A tryptophan on one of its helices marks the binding site of this target, a bacterial PadR family transcriptional regulator. Around it lie a tyrosine, an isoleucine and other greasy side chains; further along, the surface turns basic, with several arginines. The binder is an 82-residue minibinder of three helices. Every structure and outcome below is computed, not measured, so real binding may differ from what the models predict.

Target sequence: MLILSLVEDRARHGYEIGKLIEARSGGRLTFALPTLYPTLLRLENRGLIKGRWVEKAGERERCFYRLTPEGRRVLAEQRATWKAYIEAVNAVMEPTRA

Starting design: SARLRRRLKREAMRLFDEYAFKHRGNKELPLLFFQALPLFMLAIGPADDEAEDDDDEGDPADDALDEALFREFQANLRRIAQ

The two are predicted to dock like this:
């Protein structure tokens, strides 16, 4: 969900995705690069994101990922599912009107 | 393997519920918890119900990634709960 949300608007390279996750959570939520890059490949393999290599006049290749139409559908489904799950958890954990 | 992924997802949900219950009074935690679990679930991928017949395992590297993702999820929950 968070990865897909970050690339919903525009393509982003993998390093930027990891940095944005960390920055938006104030450093409390991290996605280490050794797990982040294989995860991005897995999501691409499933058709949820699409990577494009952008080669500049240097050696630094950057793979930019964008959301596919199928990825948008999955993102919407995950948002609904997690919203319902969190509401159920909150309802159970709300003690009452005390 | 599909079995491993299913097991790790179940354990992740149980761990998430435990932390959410223990910290239910902290307003900042619900927002961060909301992001940690979906991040893990997306990274693992959807569970395959028809994975009764595992293809005799996928790649050991796939299993290693799944376990690393779960450990990272645990670390994130601990960090958020502090």
């Amino acid at each position: 969900m968070l990865i897909l949300s970050l690339v919903e608007d525009r393509a982003r390279h993998g390093y930027e995705i990891g940095k944005l996750i960390e920055a938006r959570s104030g450093g409390r939520l991290t996605f280490a690069l050794p797990t982040l890059y294989p995860t991005l490949l897995r999501l691409e393999n499933r058709g949820l994101i699409k990577g494009r290599w952008v080669e500049k006049a240097g050696e630094r290749e950057r793979c930019f990922y964008r959301l596919t139409p199928e990825g948008r559908r999955v993102l919407a489904e995950q948002r609904a599912t997690w919203k319902a799950y969190i509401e159920a958890v909150n309802a159970v954990m709300e003690p009452t009107r005390a | 393997s599909a079995r491993l992924r299913r097991r790790l997802k179940r354990e992740a949900m149980r761990l998430f519920d435990e932390y959410a219950f223990k910290h239910r009074g902290n307003k900042e935690l619900p927002l961060l918890f909301f992001q940690a679990l979906p991040l893990f679930m997306l990274a693992i991928g959807p569970a395959d119900d028809e994975a009764e017949d595992d293809d005799d395992e996928g790649d050991p590297a796939d299993d290693a990634l799944d376990e690393a993702l779960f450990r990272e999820f645990q670390a994130n929950l601990r960090r958020i709960a502090q």

In the starting model, binder Phe34, Leu37, Pro38 and Met41 on helix 2 pack on target Trp82, while Leu39 reaches target Ile3, Ile21, Leu29 and Phe31. On helix 3, binder Asp62 and Asp66 form salt bridges with target Arg42, and Glu72, Asn76, Arg79 and Ile80 line the loop from target Arg28 to Ala32. Each problem below changes the best design so far, which at first is this one.

Problem: Binder Glu72, on helix 3, hydrogen-bonds to target Thr35 and to the backbone of target Ala32, and also packs on Ala32. What does Glu72Tyr do?

Solution: The mutation is computed to be strongly unfavorable, and the starting design stays in place. The model no longer places the binder reliably, so no new contacts can be read. A likely reason is that tyrosine lacks the carboxylate that makes these polar contacts.

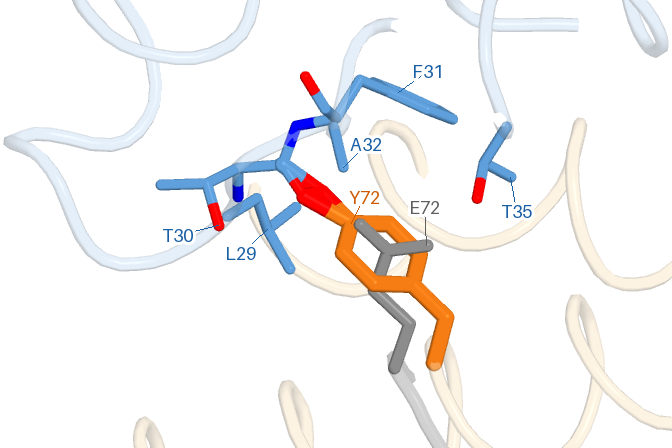
Close-up of Glu72Tyr, with the old side chain in gray, the new one in orange and target residues Leu29, Thr30, Phe31, Ala32 and Thr35 in blue. The close-ups each come from a single predicted structure, whose polar contacts are dashed; the discussion ignores those that don't recur across predictions.

Problem: Binder Asp62, also on helix 3, forms a salt bridge with target Arg42. What follows from Asp62Val?

Solution: Strongly unfavorable is again the computed result, so the variant is dropped. Its pose is too uncertain to interpret. Valine has no charge to offer an arginine, which probably explains much of the loss.

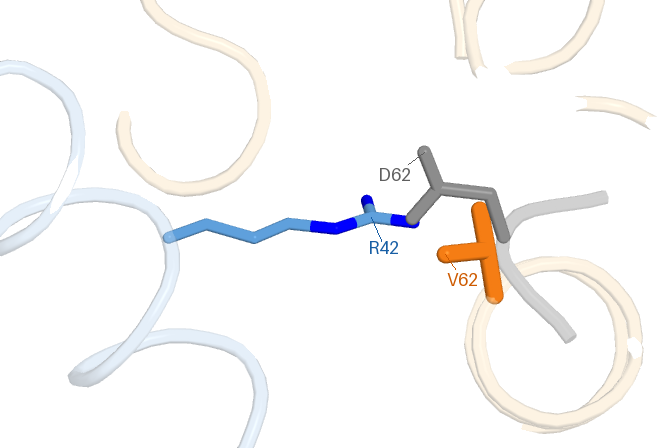
Close-up of Asp62Val beside target Arg42.

Problem: Now keep the charge at this position but lengthen the side chain: Asp62Glu. Does the extra length matter?

Solution: This variant is computed to be neutral, about level with the best design so far, which is retained. Glu62 keeps the salt bridge with target Arg42. Elsewhere, the backbones of binder Leu42 and Ile44 gain hydrogen bonds to target Arg46, while Met13, Phe16 and Phe21 lose packing on target Tyr85, Ile86 and Met93 respectively. The gains and losses may roughly cancel.

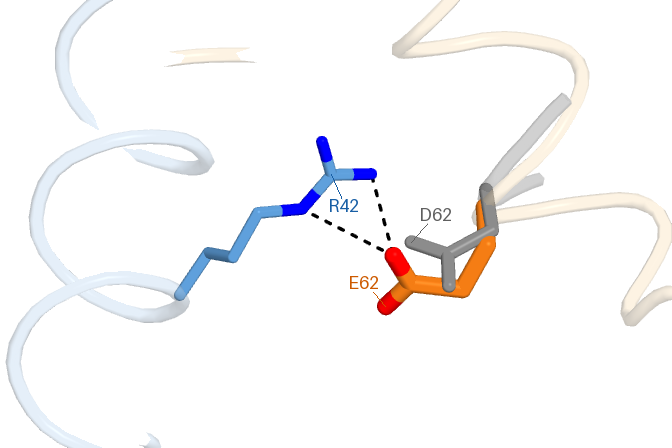
Close-up of Asp62Glu beside target Arg42.

Problem: Three mutations come together: Phe21Met/Leu65Lys/Glu72Lys. Phe21 packs on target Met93; Leu65 packs on target Thr35, Pro38 and Arg42; Glu72 has the contacts described above. How does the combination fare?

Solution: It is computed to be strongly unfavorable, with no trustworthy pose, and is not carried forward. Two new lysines add positive charge to a face that meets target Arg42 and its basic neighbors, a plausible source of trouble. The combination cannot show which mutation matters most.

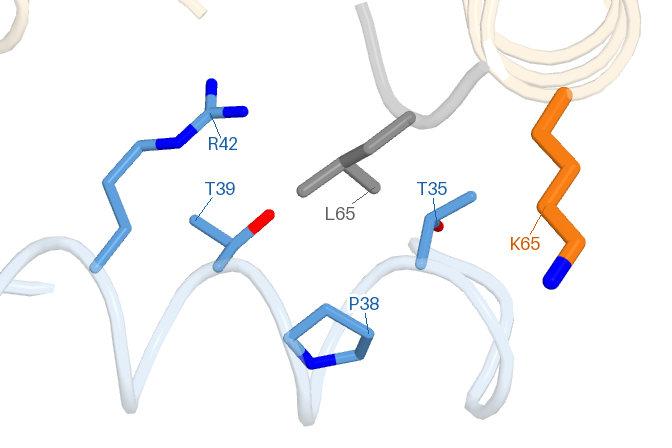
Close-up of Leu65Lys, laid onto the earlier design's pose, with target Thr35, Pro38, Thr39 and Arg42.

Problem: Consider Ala43Gln/Asp62Trp/Glu72Gln. Ala43, on helix 2, packs on target Thr39 and hydrogen-bonds through its backbone to target Arg42. What is the effect of changing all three?

Solution: The starting design remains the best, because this triple variant is computed to be strongly unfavorable and its pose is unreliable. It removes two negative charges, including the salt-bridge partner of target Arg42, which fits the result. The separate contributions stay unresolved.

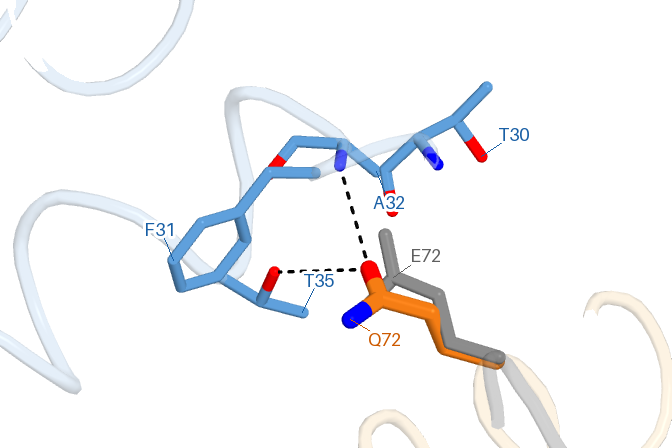
Close-up of Glu72Gln with target Thr30, Phe31, Ala32 and Thr35.

Problem: Binder Ala20, on helix 1, makes only slight contact with target Val89 and Met93. Can Ala20Ser, a small change, alter the outcome?

Solution: It can: the mutation is computed to be strongly unfavorable, and the model loses a dependable pose. The variant is set aside. Such light contacts do not explain so large an effect.

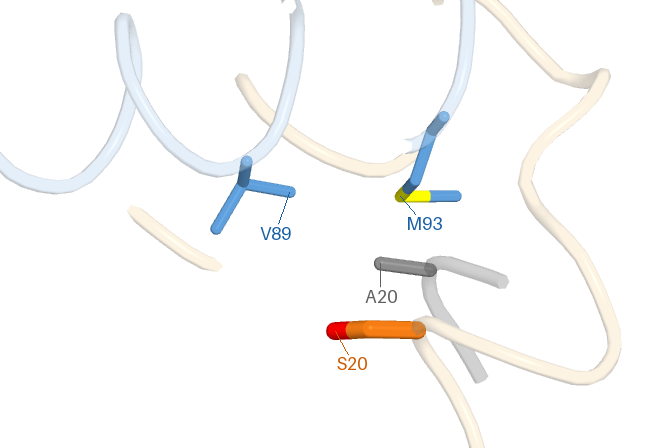
Close-up of Ala20Ser with target Val89 and Met93.

Problem: Leu42Met/Gly45Trp/Asn76Thr touches two regions. Leu42 packs on target Leu4 and Leu43; Gly45, in a loop, has no steady target contact; Asn76 packs on target Leu29 and hydrogen-bonds to Thr30, including its backbone. What happens?

Solution: Against the best design so far, the variant is computed to be strongly unfavorable, and it is not kept. No reliable pose remains. Replacing glycine with bulky tryptophan may be disruptive, but the three changes cannot be separated.

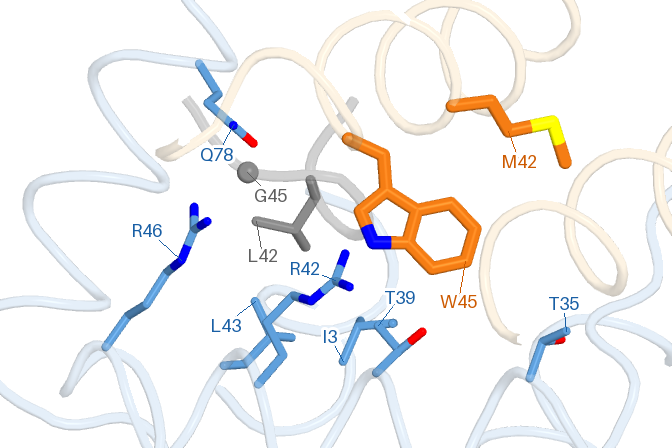
Close-up of Leu42Met and Gly45Trp, laid onto the earlier design's pose, with target Ile3, Thr35, Thr39, Arg42, Leu43, Arg46 and Gln78.

Problem: Next comes Asp17Glu/Pro30Leu/Ile44Val. Asp17 hydrogen-bonds to target Tyr85, Pro30 has no steady contact, and Ile44 only grazes target Arg42. What is the joint effect?

Solution: This variant is computed to be favorable and becomes the best design so far. Glu17 merely brushes Tyr85, Leu30 lightly meets target Asn90, and Val44 still grazes Arg42. Meanwhile, binder Phe34 gains packing on target Tyr85 and Val89, though Phe16 loses Ile86. The added greasy contact may help, but no single mutation can take the credit.

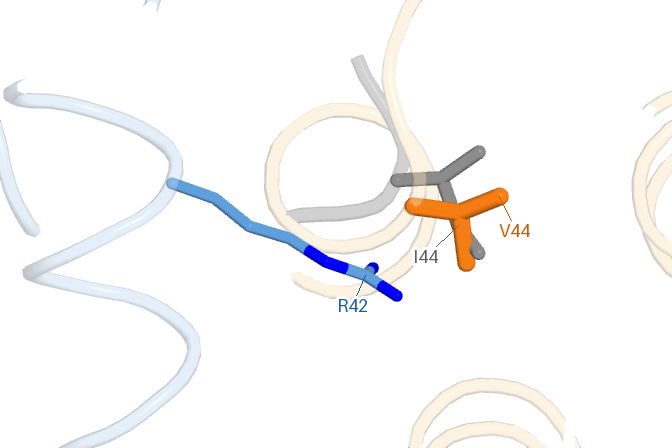
Close-up of Ile44Val beside target Arg42.

Problem: On this new background, try Arg24Val/Asp62Ile/Arg79Ala. Arg24 lightly touches target Met93; Asp62 now adds a backbone hydrogen bond to its salt bridge with target Arg42; Arg79 packs on target Arg28 and hydrogen-bonds to Thr30. Does the exchange pay?

Solution: No; it is computed to be strongly unfavorable, and the previous best stands. Val24 does pack on Met93, and binder Leu69 gains Thr35, but Ile62 and Ala79 only graze Arg42 and Arg28, and Met13 loses Tyr85. Lost polar and charged contacts probably outweigh the small greasy gains, though the shares are unknown.

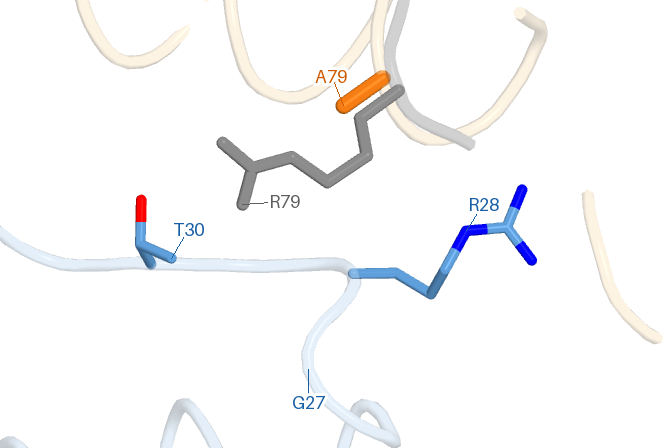
Close-up of Arg79Ala with target Gly27, Arg28 and Thr30.

Problem: Val44Trp/Pro46Arg/Leu69Phe enlarges three side chains. Val44 grazes target Arg42, Pro46 packs on target Arg46, and Leu69 packs on target Phe31. How is it received?

Solution: Poorly: the variant is computed to be strongly unfavorable, without a usable pose, and goes no further. Binder Arg46 would bring positive charge toward target Arg46, one possible reason. Tryptophan and phenylalanine add bulk as well, so the cause remains shared.

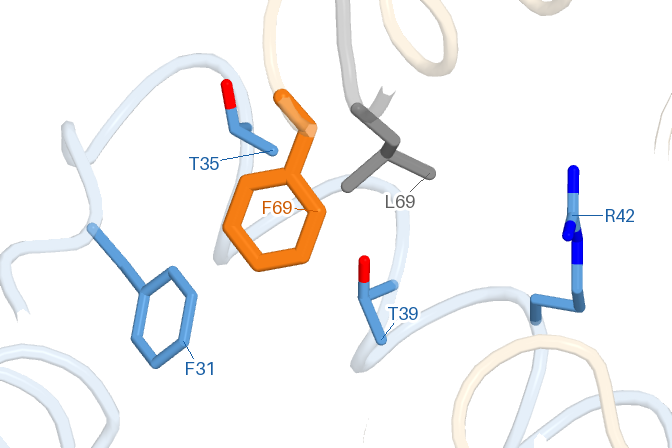
Close-up of Leu69Phe with target Phe31, Thr35, Thr39 and Arg42.

Problem: Asp62Glu returns, this time on the improved background. Is its effect the same as before?

Solution: Here it is computed to be favorable, and the variant becomes the best design so far. Glu62 retains the salt bridge with target Arg42 but loses the backbone hydrogen bond. The listed contacts therefore do not explain the gain; they show only that the key charge pair survives. The same mutation can score differently on different backgrounds.

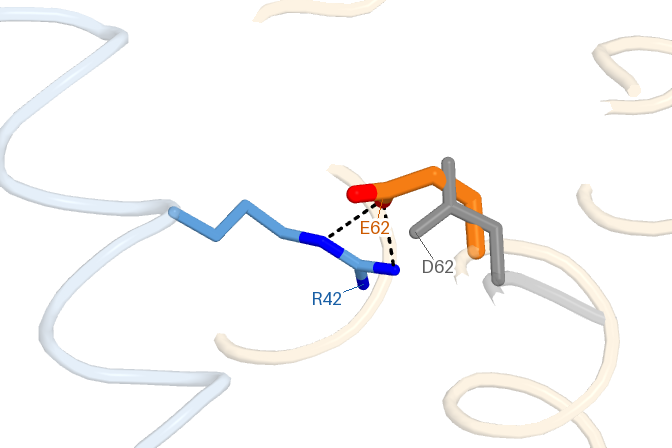
Close-up of Asp62Glu, on the improved background, beside target Arg42.

Problem: Binder Ile80, near the end of helix 3, packs on target Arg28 and hydrogen-bonds to it through its backbone. What does Ile80Lys bring?

Solution: A strongly unfavorable computed effect, with the pose no longer dependable, so Ile80 stays. Lysine places a positive charge near a positively charged arginine, and that repulsion is a reasonable explanation.

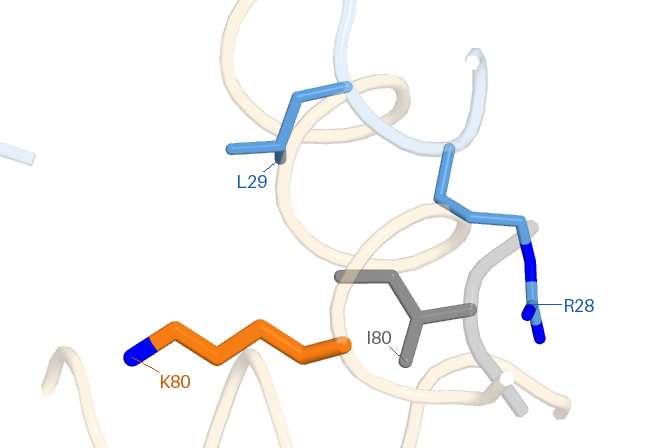
Close-up of Ile80Lys, laid onto the earlier design's pose, with target Arg28 and Leu29.

Problem: Ala43 hydrogen-bonds through its backbone to target Arg42. Is there room for Ala43Leu?

Solution: Apparently not. Alone, the mutation is computed to be strongly unfavorable, and no reliable pose results, so alanine is retained. Leucine is considerably larger, and crowding between helix 2 and the target is the likely inference.

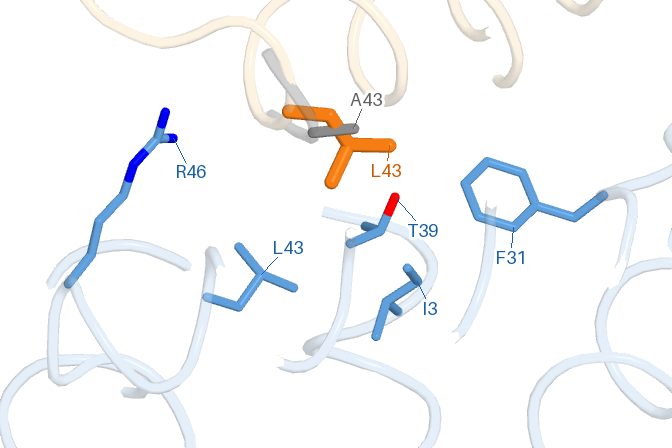
Close-up of Ala43Leu with target Ile3, Phe31, Thr39, Leu43 and Arg46.

Problem: Pro38, in helix 2, packs on target Leu2 and Trp82. Pro38Gln gives up a greasy ring for a polar side chain. Is that a fair trade?

Solution: It is computed to be favorable, and this variant is now the best design so far. The Gln38 side chain hydrogen-bonds to the backbone of target Gln78. Binder Lys27 gains a hydrogen bond to Asn90, and Leu30 gains packing on Val89 and a backbone hydrogen bond to Tyr85. Against that, Leu32 loses Ser25, and Phe34 loses Ile86 and Val89. The new polar contacts plausibly repay the lost packing.

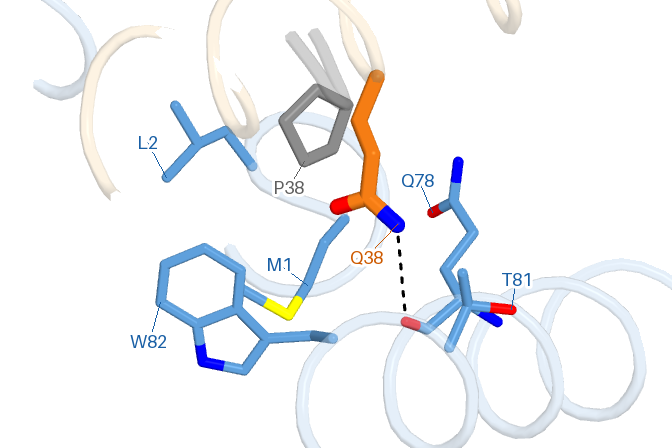
Close-up of Pro38Gln with target Met1, Leu2, Gln78, Thr81 and Trp82.

Problem: Leu39 packs on target Leu2, Ile3, Ile21 and Phe31. What does trimming it, Leu39Ala, cost?

Solution: Surprisingly little: the mutation is computed to be neutral, and the best design so far keeps its leucine. Ala39 just grazes Leu2 and Phe31. Binder Leu32 gains Leu29, and Gln38 gains packing on Met1 and Gln78, but Leu30 loses its backbone hydrogen bond to Tyr85, Leu31 its packing on Tyr85, and Gln35 its packing on Trp82. Compensation elsewhere may offset part of the lost greasy contact.

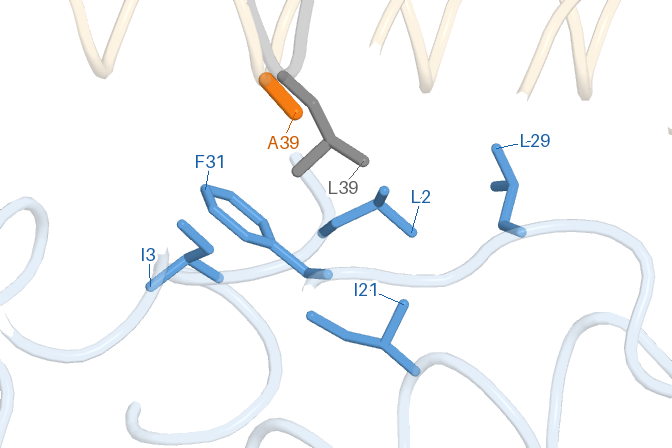
Close-up of Leu39Ala with target Leu2, Ile3, Ile21, Leu29 and Phe31.

Problem: Gln35 packs on target Trp82. What changes with Gln35Lys?

Solution: The score hardly moves: this mutation is computed to be neutral, so glutamine stays. Lys35 still packs on Trp82 and adds Leu29. Both side chains are long enough to lie against the tryptophan, which may be why they rank alike.

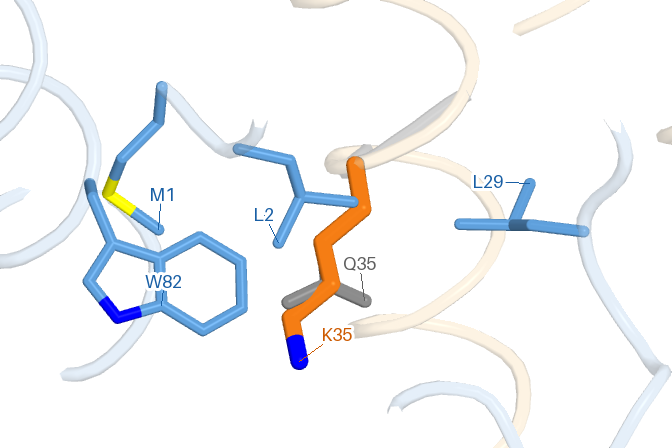
Close-up of Gln35Lys with target Met1, Leu2, Leu29 and Trp82.

Problem: Phe34Glu/Gln35Arg/Leu69Gln makes the interface more polar. Phe34 packs on target Thr81, Trp82 and Tyr85; Gln35 packs on Trp82; Leu69 packs on Phe31. Do new hydrogen bonds make up for the packing?

Solution: They do not, for the variant is computed to be strongly unfavorable and is rejected. Glu34 hydrogen-bonds to Trp82 and packs on it and Ile86; Arg35 bonds to the backbone of target Arg24, and Gln69 to Thr39 and the backbone of Thr35. Met13, Phe16 and Glu17 also gain contacts with Tyr85 or Ile86, while Lys27 and Leu30 lose theirs with Asn90, Tyr85 and Val89. Polar groups probably suit this greasy surface poorly, though the blame cannot be divided.

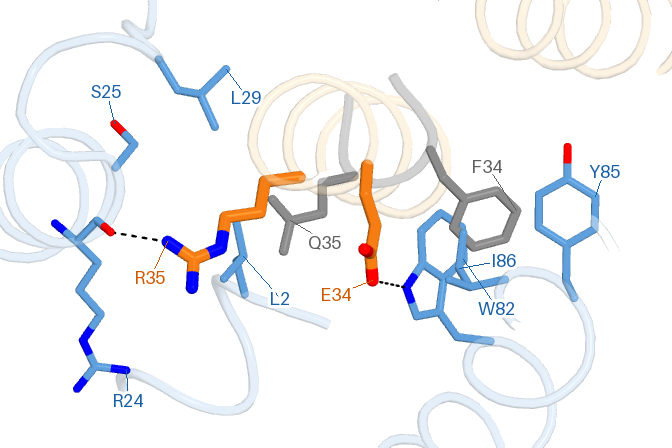
Close-up of Phe34Glu and Gln35Arg with target Leu2, Arg24, Ser25, Leu29, Trp82, Tyr85 and Ile86.

The overall best is the variant reached with Pro38Gln. It carries Asp17Glu/Pro30Leu/Pro38Gln/Ile44Val/Asp62Glu and is computed to be strongly favorable relative to the starting design.

Best design: SARLRRRLKREAMRLFEEYAFKHRGNKELLLLFFQALQLFMLAVGPADDEAEDDDDEGDPAEDALDEALFREFQANLRRIAQ

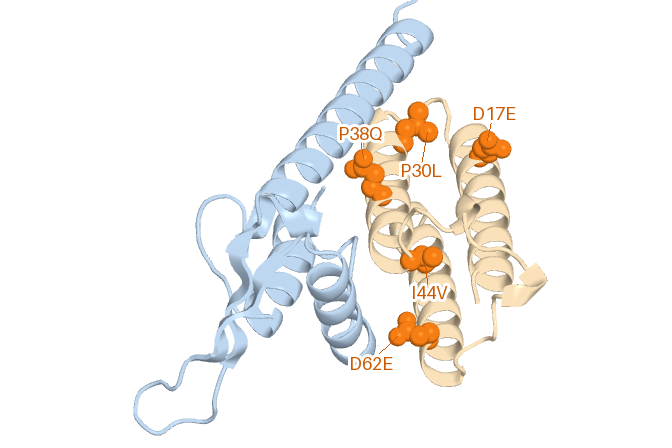
The whole final complex, with the target in pale blue, the binder in pale orange and the side chains that differ from the start as orange spheres.

What does this target want from a binder? The predictions favor a greasy helix 2 against target Trp82, Tyr85 and Val89, with Phe34, Leu30 and Leu31 in place. The only test of Phe34 came in a combination, so its own weight is uncertain. Position 35 accepts glutamine or lysine; arginine appeared only in a failing trio. At 38, glutamine that reaches the backbone of Gln78 is favored over proline. Position 39 tolerates alanine, despite leucine's many contacts.

Position 43 should stay small: leucine fails alone, and glutamine fails in company. Facing Arg42, position 62 needs a negative charge. Valine fails alone, tryptophan and isoleucine fail in combinations, and glutamate ranges from neutral to favorable with the background. Glutamate is also the safest choice at 72, where tyrosine fails alone and lysine and glutamine fail with other changes. Ile80 should remain greasy beside Arg28, and Ala20 should be left alone, although its contacts do not say why.

Keeping Leu65, Leu69, Asn76 and Arg79 is prudent rather than proven, since each was changed only alongside others. Above all, the predictions advise against placing new positive charge near the target's arginines, removing the acids that meet Arg42 and Thr35, or forcing bulk into tight positions.